# Reading a Minibinder Interface: DUF3883 Domain-Containing Protein

The target is the DUF3883 domain-containing protein from *Helicobacter saguini*.

Target sequence: MYFVEIKGLNEAKGNFLLTQKEYEIAQKFSQNYCLYIVSNFKEKPKESVFFNPLESFSFKEIKKEITQISYQGAF

Starting minibinder: EEVFVSAEFDRVIDANGEEYEAYVRVRNIPNGVIVFVLLRNEDGEEIVAAFTLQNGIFTILTREEAEAEYNQ

Predicted complex (target, then binder):
Amino acid sequence: MYFVEIKGLNEAKGNFLLTQKEYEIAQKFSQNYCLYIVSNFKEKPKESVFFNPLESFSFKEIKKEITQISYQGAF
Amino acid sequence: EEVFVSAEFDRVIDANGEEYEAYVRVRNIPNGVIVFVLLRNEDGEEIVAAFTLQNGIFTILTREEAEAEYNQ
């Protein structure tokens, strides 16, 4: 079993984000996980491939508070 | 052997303000997959990038190779 995460980014270089779920999948798959980044997406696309990225990068945890609104009905 | 593919894209707008839809297509090949990354608008679609993951080997295709494979 192998997992490929694809990110398409407009900028030529920069930071990328893994969601908590993506990070957990990268931990689980480890050697069987690949991050495939296509940068400069709209002009001159450049491809970058990172196998087992958690071993190659130092990730910084980012927490965000978000408001979610739901409406519940009953019948 | 099973290959899972997930993709996320920035919103793609060119210099003229035209918006494109970015997406992937995945095709099975012997012992692996070929994955195409595409942009689409009203005028058509364009291959931005492609790769194979076959027999455990990851290979990035050139644009020419990707177009040849896609149009088979």

Every structure and every verdict on binding below is computed; nothing was measured in a laboratory.

## Trial 1: E1Y, S6K, D10T

What happens when the starting design, the first incumbent, takes the replacements E1Y, S6K and D10T together?

Prediction: the set is computed to be strongly unfavorable, so the incumbent stays. Binder Ser6, on the first strand, hydrogen-bonds target Glu5; Lys6 instead forms a salt bridge with target Glu22 and keeps the strand pairing. In the loop, Asp10 pairs with the backbone of Gly8 and reaches the backbone of Asn10, and Thr10 loses both bonds. That loss may outweigh the new salt bridge, though the three changes are not separated.

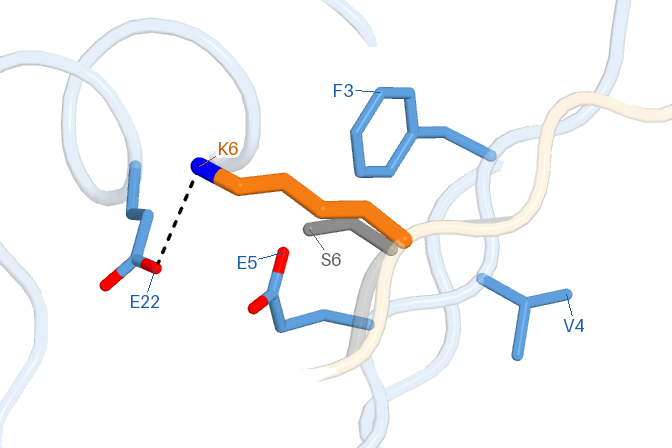
Close-up of S6K with target Phe3, Val4, Glu5 and Glu22; the old side chain is gray, the new one orange and the target's residues blue. Only one of the repeated predictions is pictured each time, with dashes for its possible hydrogen bonds; the text counts only contacts that most of the models share.

## Trial 2: F4W, A49V, F51W

Can the incumbent carry larger side chains at three strand positions, through F4W, A49V and F51W?

Prediction: this trio is computed to be strongly unfavorable, and the incumbent is unchanged. Binder Phe4 covers target Met1 and Phe3, Ala49 lies against Val38 and Glu47, and Phe51 fills a space among Val4, Ile6 and Tyr36. With the replacements, the model finds no dependable way to dock the binder. Added bulk in places already filled is a plausible cause, but which position matters most is unknown.

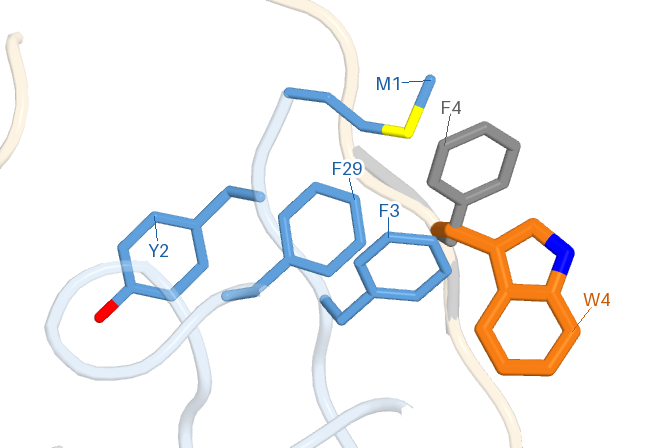
Close-up of F4W with target Met1, Tyr2, Phe3 and Phe29.

## Trial 3: E1R, F4I, E8K, A49P

How does the incumbent respond to E1R, F4I, E8K and A49P?

Prediction: strongly unfavorable is the computed result, and none of the four is kept. Ile4 holds the same contacts as Phe4, with target Met1, Phe3 and the backbones of Tyr2 and Val4. On the same strand, Glu8 forms a salt bridge with target Lys7, which Lys8 cannot, since the two charges are alike. Pro49 keeps Glu47 but loses Val38. The lost charge pair probably hurts, yet it cannot be singled out.

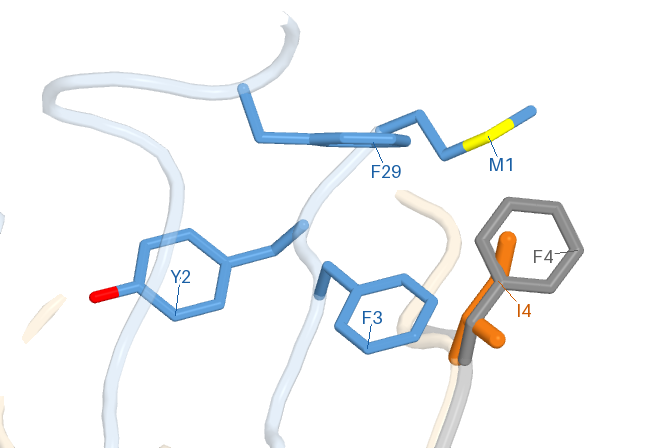
Close-up of F4I with target Met1, Tyr2, Phe3 and Phe29.

## Trial 4: V12L, V37D, F51H

What follows if the incumbent receives V12L, V37D and F51H?

Prediction: the combination is computed to be strongly unfavorable, leaving the incumbent in place. Binder Val12, in a loop, and Val37, on the third strand, both touch target Phe41; Phe51 on the fourth strand meets Val4, Ile6 and Tyr36. The changed binder has no reliable predicted placement. Putting a charge at 37 and a more polar ring at 51, both against greasy surfaces, is a likely reason.

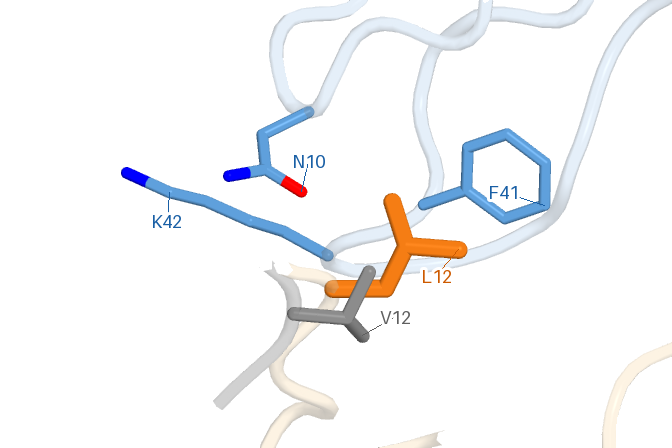
Close-up of V12L with target Asn10, Phe41 and Lys42.

## Trial 5: A7L, A50L, F51Y

Would A7L, A50L and F51Y suit the incumbent?

Prediction: together they are computed to be strongly unfavorable, and the incumbent continues. Ala7 is a small first-strand residue against target Ile6, while Ala50 makes only slight contact with Tyr36. Neighboring Phe51 sits on Val4, Ile6 and Tyr36. The modelled complex becomes unreliable, perhaps because two alanines grow while Phe51 gains a polar hydroxyl; the trial cannot divide the blame.

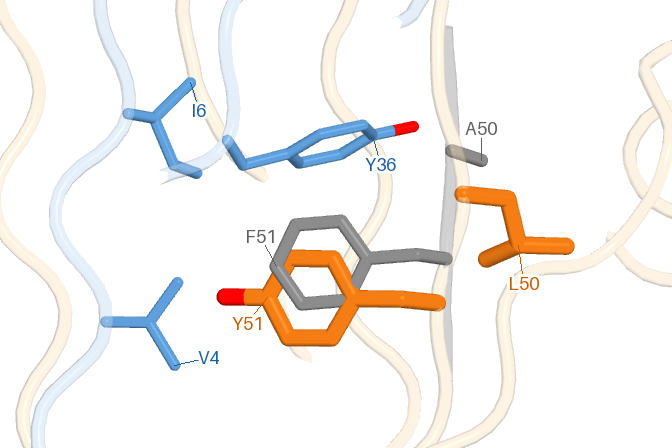
Close-up of F51Y and A50L with target Val4, Ile6 and Tyr36.

## Trial 6: D10I, L53F, I60D

What is the effect of adding D10I, L53F and I60D to the incumbent?

Prediction: the set is computed to be unfavorable, clearly though not drastically, and is set aside. Phe53 on the fourth strand extends its reach from target Tyr2 to Val4, Cys34 and Phe51. Against that gain, Ile10 still touches Leu9 and Asn10 but loses the loop's hydrogen bonds, and Asp60 gives up Ile60's packing on Tyr36, Glu47 and Val49. Asp60 also brings a negative charge near Glu47, so repulsion may contribute.

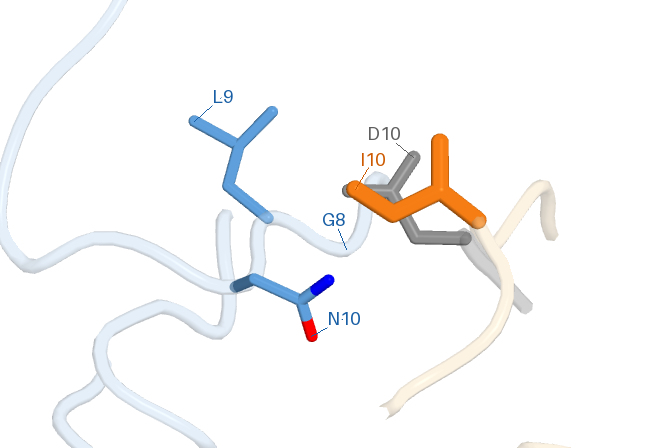
Close-up of D10I with target Gly8, Leu9 and Asn10.

## Trial 7: I13Y, V24W, V37F

Does the incumbent accept three aromatic residues, I13Y, V24W and V37F?

Prediction: computed to be strongly unfavorable, these replacements are not carried forward. Ile13 has no steady target contact, and Val24, on the second strand, makes only passing contact with Ile6. Val37 is the one that rests on target Phe41. No trustworthy docked arrangement emerges. The large rings may not fit where smaller side chains did, but the contacts do not show which one is at fault.

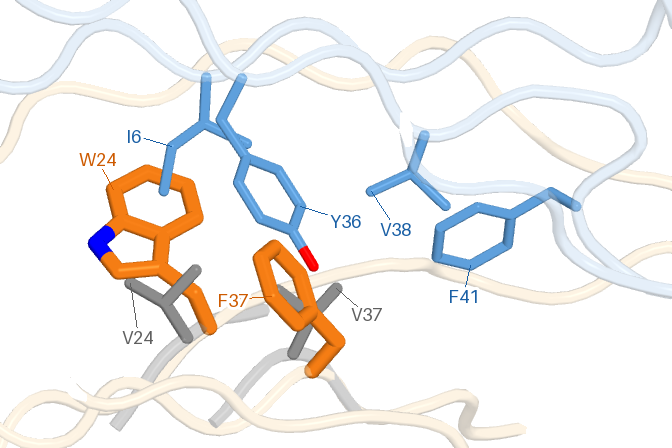
Close-up of V37F and V24W with target Ile6, Tyr36, Val38 and Phe41.

## Trial 8: S6K, V48G, F51D

What if the incumbent takes S6K, V48G and F51D?

Prediction: this change is computed to be strongly unfavorable, and the incumbent stands. Val48 packs against target Phe41 and Pro45, a contact that glycine, having no side chain, cannot supply. Phe51 faces Val4, Ile6 and Tyr36, where Asp51 puts a negative charge. Here too the model gives no dependable complex. Losing greasy surface at two sites is a reasonable explanation, with Lys6 as a further uncertainty.

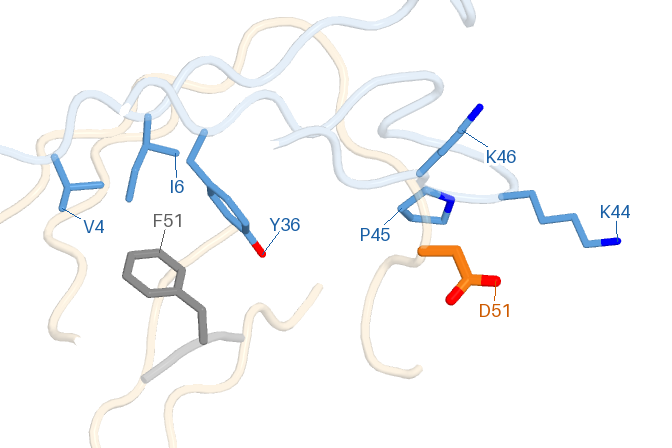
Close-up of F51D with target Val4, Ile6, Tyr36, Lys44, Pro45 and Lys46, the variant laid onto the earlier design's pose.

## Trial 9: F4Y, D10N, L39I, F58Y

How do F4Y, D10N, L39I and F58Y alter the incumbent?

Prediction: the four are computed to be strongly unfavorable as a group, so all are dropped. Tyr4 reproduces Phe4's contacts. Asn10, however, loses Asp10's hydrogen bonds and only grazes Gly8 and Leu9. On the third strand, Ile39 loosens its hold on target Phe41, which also loses Val12's neighbor contact with Lys42 and the packing of Ala22 and Val37 nearby. Tyr58 moves away from Tyr36 and Val49. Weaker cover around Phe41 is the likeliest problem.

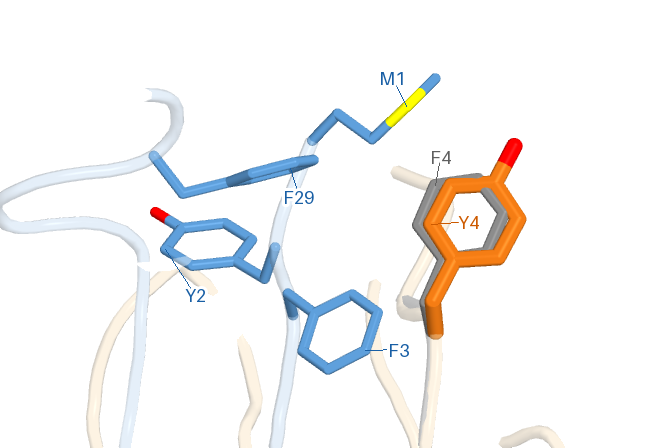
Close-up of F4Y with target Met1, Tyr2, Phe3 and Phe29.

## Trial 10: V37I, L53F, F58L

What do V37I, L53F and F58L do to the incumbent?

Prediction: they are computed to be favorable, and all three carry forward in a new incumbent. Ile37 keeps target Phe41 and adds Tyr36. Phe53 spreads from Tyr2 onto Val4, Cys34 and Phe51. Leu58, on the fifth strand, is smaller than Phe58 and keeps only Tyr36 and Val49. The broader greasy contact at 37 and 53 may explain the gain, although the share of each replacement is unknown.

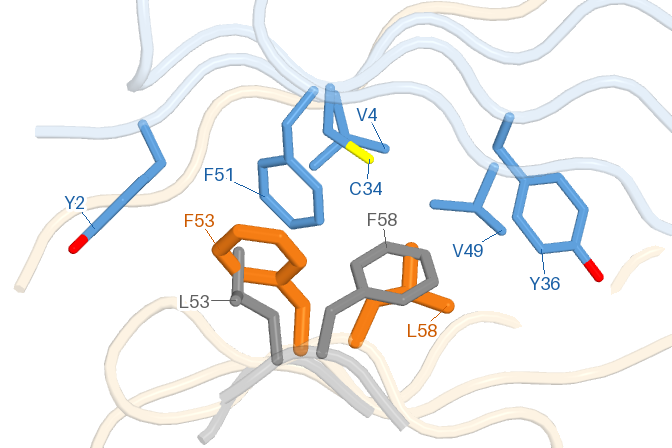
Close-up of F58L and L53F with target Tyr2, Val4, Cys34, Tyr36, Val49 and Phe51.

## Trial 11: F4I, S6N, I13F, Y20L

Starting from that new incumbent, what do F4I, S6N, I13F and Y20L bring?

Prediction: a favorable result is computed, and the four join the incumbent. Ile4 keeps Met1, Phe3 and the strand pairing but leaves target Phe29. Asn6 retains the hydrogen bond to Glu5 and adds packing against it. In the loops, residue 13 gains a backbone hydrogen bond to Lys42, while Leu20 nearly lets go of that lysine. Asn6's larger polar side chain may help beside Glu5, but the benefit belongs to the set.

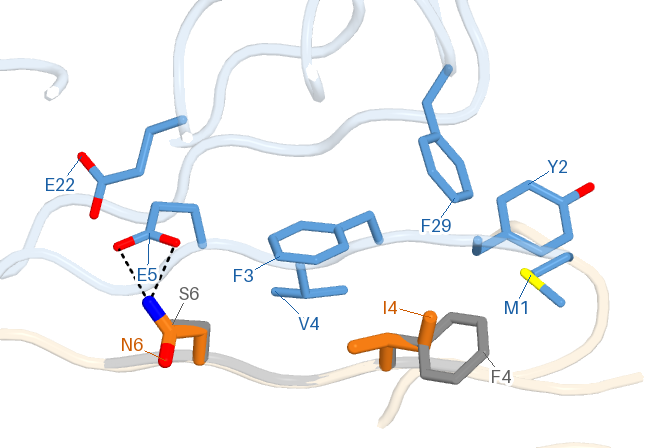
Close-up of F4I and S6N with target Met1, Tyr2, Phe3, Val4, Glu5, Glu22 and Phe29.

## Trial 12: E1I, I4L, L58A

Is there anything to gain from giving the incumbent E1I, I4L and L58A?

Prediction: the exchange is computed to be neutral, neither favorable nor unfavorable, so the incumbent is retained. Ile1 still lies on target Tyr2, and Leu4 matches every contact of Ile4. Ala58 is too short to keep Leu58's packing on Tyr36, Val49 and Phe51, but Ile60 picks up Tyr36. That compensation may account for the balance.

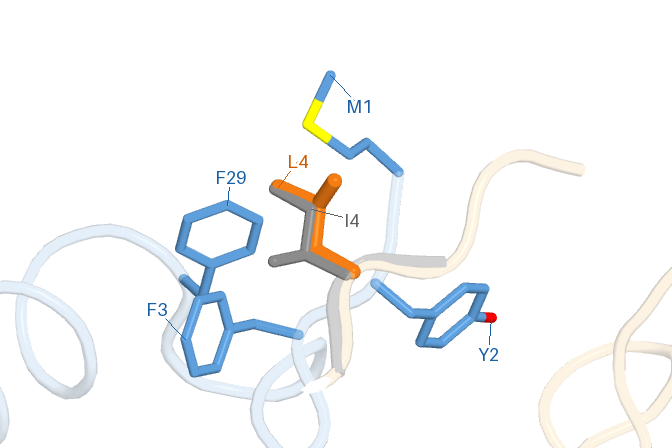
Close-up of I4L with target Met1, Tyr2, Phe3 and Phe29.

## Trial 13: E1S, E8T, I60L

What changes when the incumbent takes E1S, E8T and I60L?

Prediction: the three are computed to be favorable and become part of the incumbent. Ser1 gives up Glu1's contact with Tyr2, and Leu60 preserves the packing on Glu47. At position 8 the strand pairing survives, and a hydrogen bond to target Lys7 takes the place of the salt bridge. Thr8 also removes a negative charge from beside Glu5 and Glu22, a likely source of relief, though not proven alone.

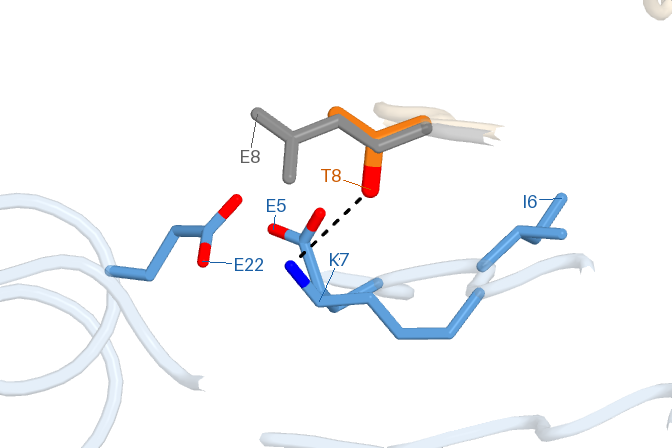
Close-up of E8T with target Glu5, Ile6, Lys7 and Glu22.

## Trial 14: T8Y, V12E, F53Y

Can the incumbent absorb T8Y, V12E and F53Y?

Prediction: this trio is computed to be strongly unfavorable and is discarded. Thr8 hydrogen-bonds target Lys7, Val12 packs on Phe41 and Lys42, and Phe53 covers Tyr2, Val4, Cys34 and Phe51. The altered binder has no settled modelled position. Glu12 places a charge against Phe41, and Tyr53 adds polarity to a greasy patch; either could contribute.

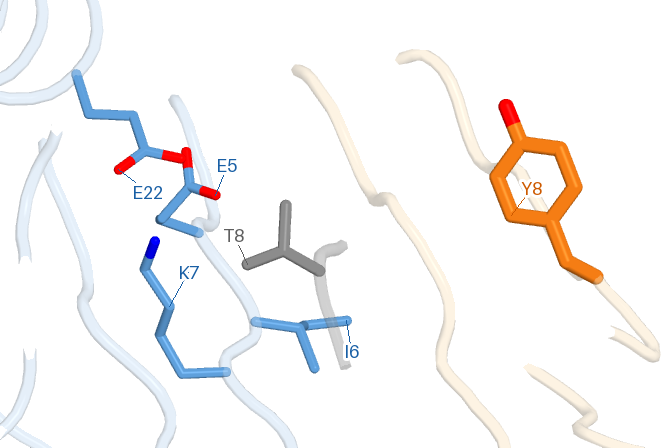
Close-up of T8Y with target Glu5, Ile6, Lys7 and Glu22, the variant laid onto the earlier design's pose.

## Trial 15: E2P, D14E, L38A, A49L

What results from E2P, D14E, L38A and A49L in the incumbent?

Prediction: the set is computed to be unfavorable, by a plain margin, and the incumbent holds. Pro2 keeps its backbone bond to Tyr2 and adds Met1, while Leu49 adds Val38 to Glu47. Elsewhere, Thr8 loses its hydrogen bond to Lys7, residue 13 loses Lys42, and Ala22 leaves Phe41. Glu14 and Ala38 lose only slight contacts. The larger Leu49 may disturb the fit, but the contacts do not settle it.

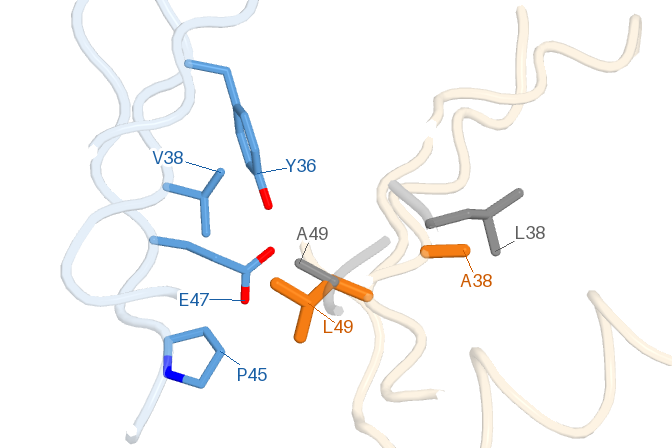
Close-up of A49L and L38A with target Tyr36, Val38, Pro45 and Glu47.

## Trial 16: I4N, T8W, R11L, A22L

How does the incumbent fare with I4N, T8W, R11L and A22L?

Prediction: strongly unfavorable is again the computed verdict, and no replacement is adopted. Asn4 gains a hydrogen bond to the backbone of Tyr2 but loses Met1. Trp8 keeps the strand pairing without the bond to Lys7, and residue 11 loses its backbone bond to Asn10. Leu22 still packs on Phe41, though Phe9 no longer does. Polar Asn4 probably suits the greasy Met1 and Phe3 less well than Ile4.

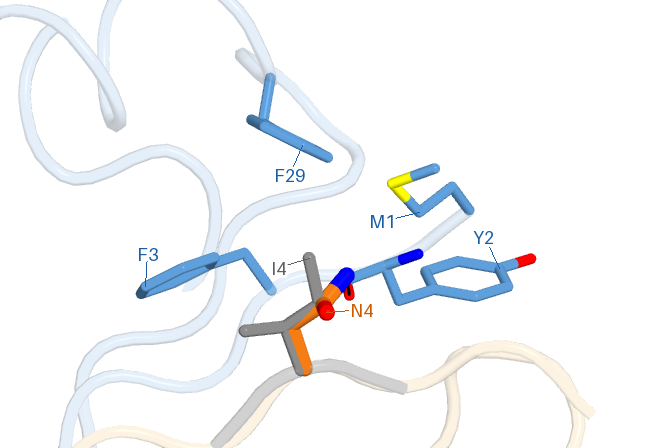
Close-up of I4N with target Met1, Tyr2, Phe3 and Phe29.

## The final design

The overall best is the incumbent from Trial 13, computed to be far more favorable than the starting design.

Final minibinder: SEVIVNATFDRVFDANGEELEAYVRVRNIPNGVIVFILLRNEDGEEIVAAFTFQNGILTLLTREEAEAEYNQ

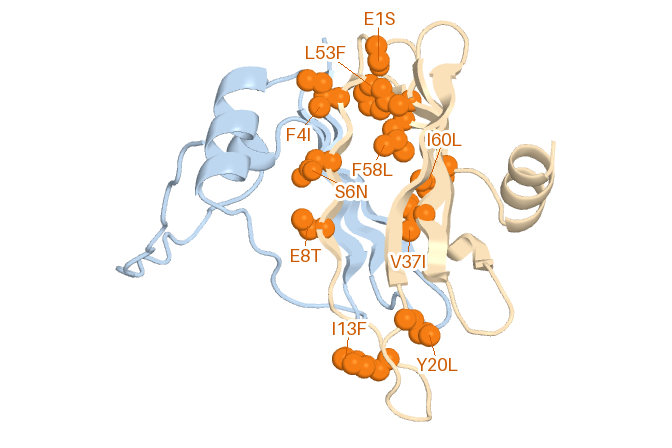
The whole final complex, with the target pale blue, the binder pale orange and the side chains that differ from the start shown as orange spheres.

## What this target wants from a binder

The predictions favor a first strand, binder residues 2 to 10, that pairs backbone to backbone with target Tyr2 to Gly8. Along it, position 4 wants a greasy side chain: Ile sits in the best design and Leu comes in a neutral set. Asn6 suits Glu5, and Thr8 bonds Lys7 without adding negative charge near Glu22. Asp10 is worth keeping, since Thr, Ile and Asn all lose hydrogen bonds there, always in losing sets.

The second need is greasy cover. Val12, Ala22, Ile37 and Val48 gather around target Phe41, while Phe51 and Phe53 cover Val4 and its neighbors. Every replacement of Phe51 appears in a losing set. Phe53 appears in both a losing and a winning set, so its benefit depends on its company or is masked by it. Leu58 and Leu60 complete the fifth strand, though Ala58 in a neutral set suggests some tolerance there.

The predictions advise against charge at 12, 37, 51 and 60, and against large aromatic rings at 8 and 37. Growth at Ala49 also appears only in losing sets. Because replacements were always tested in groups, these are leanings, not isolated effects.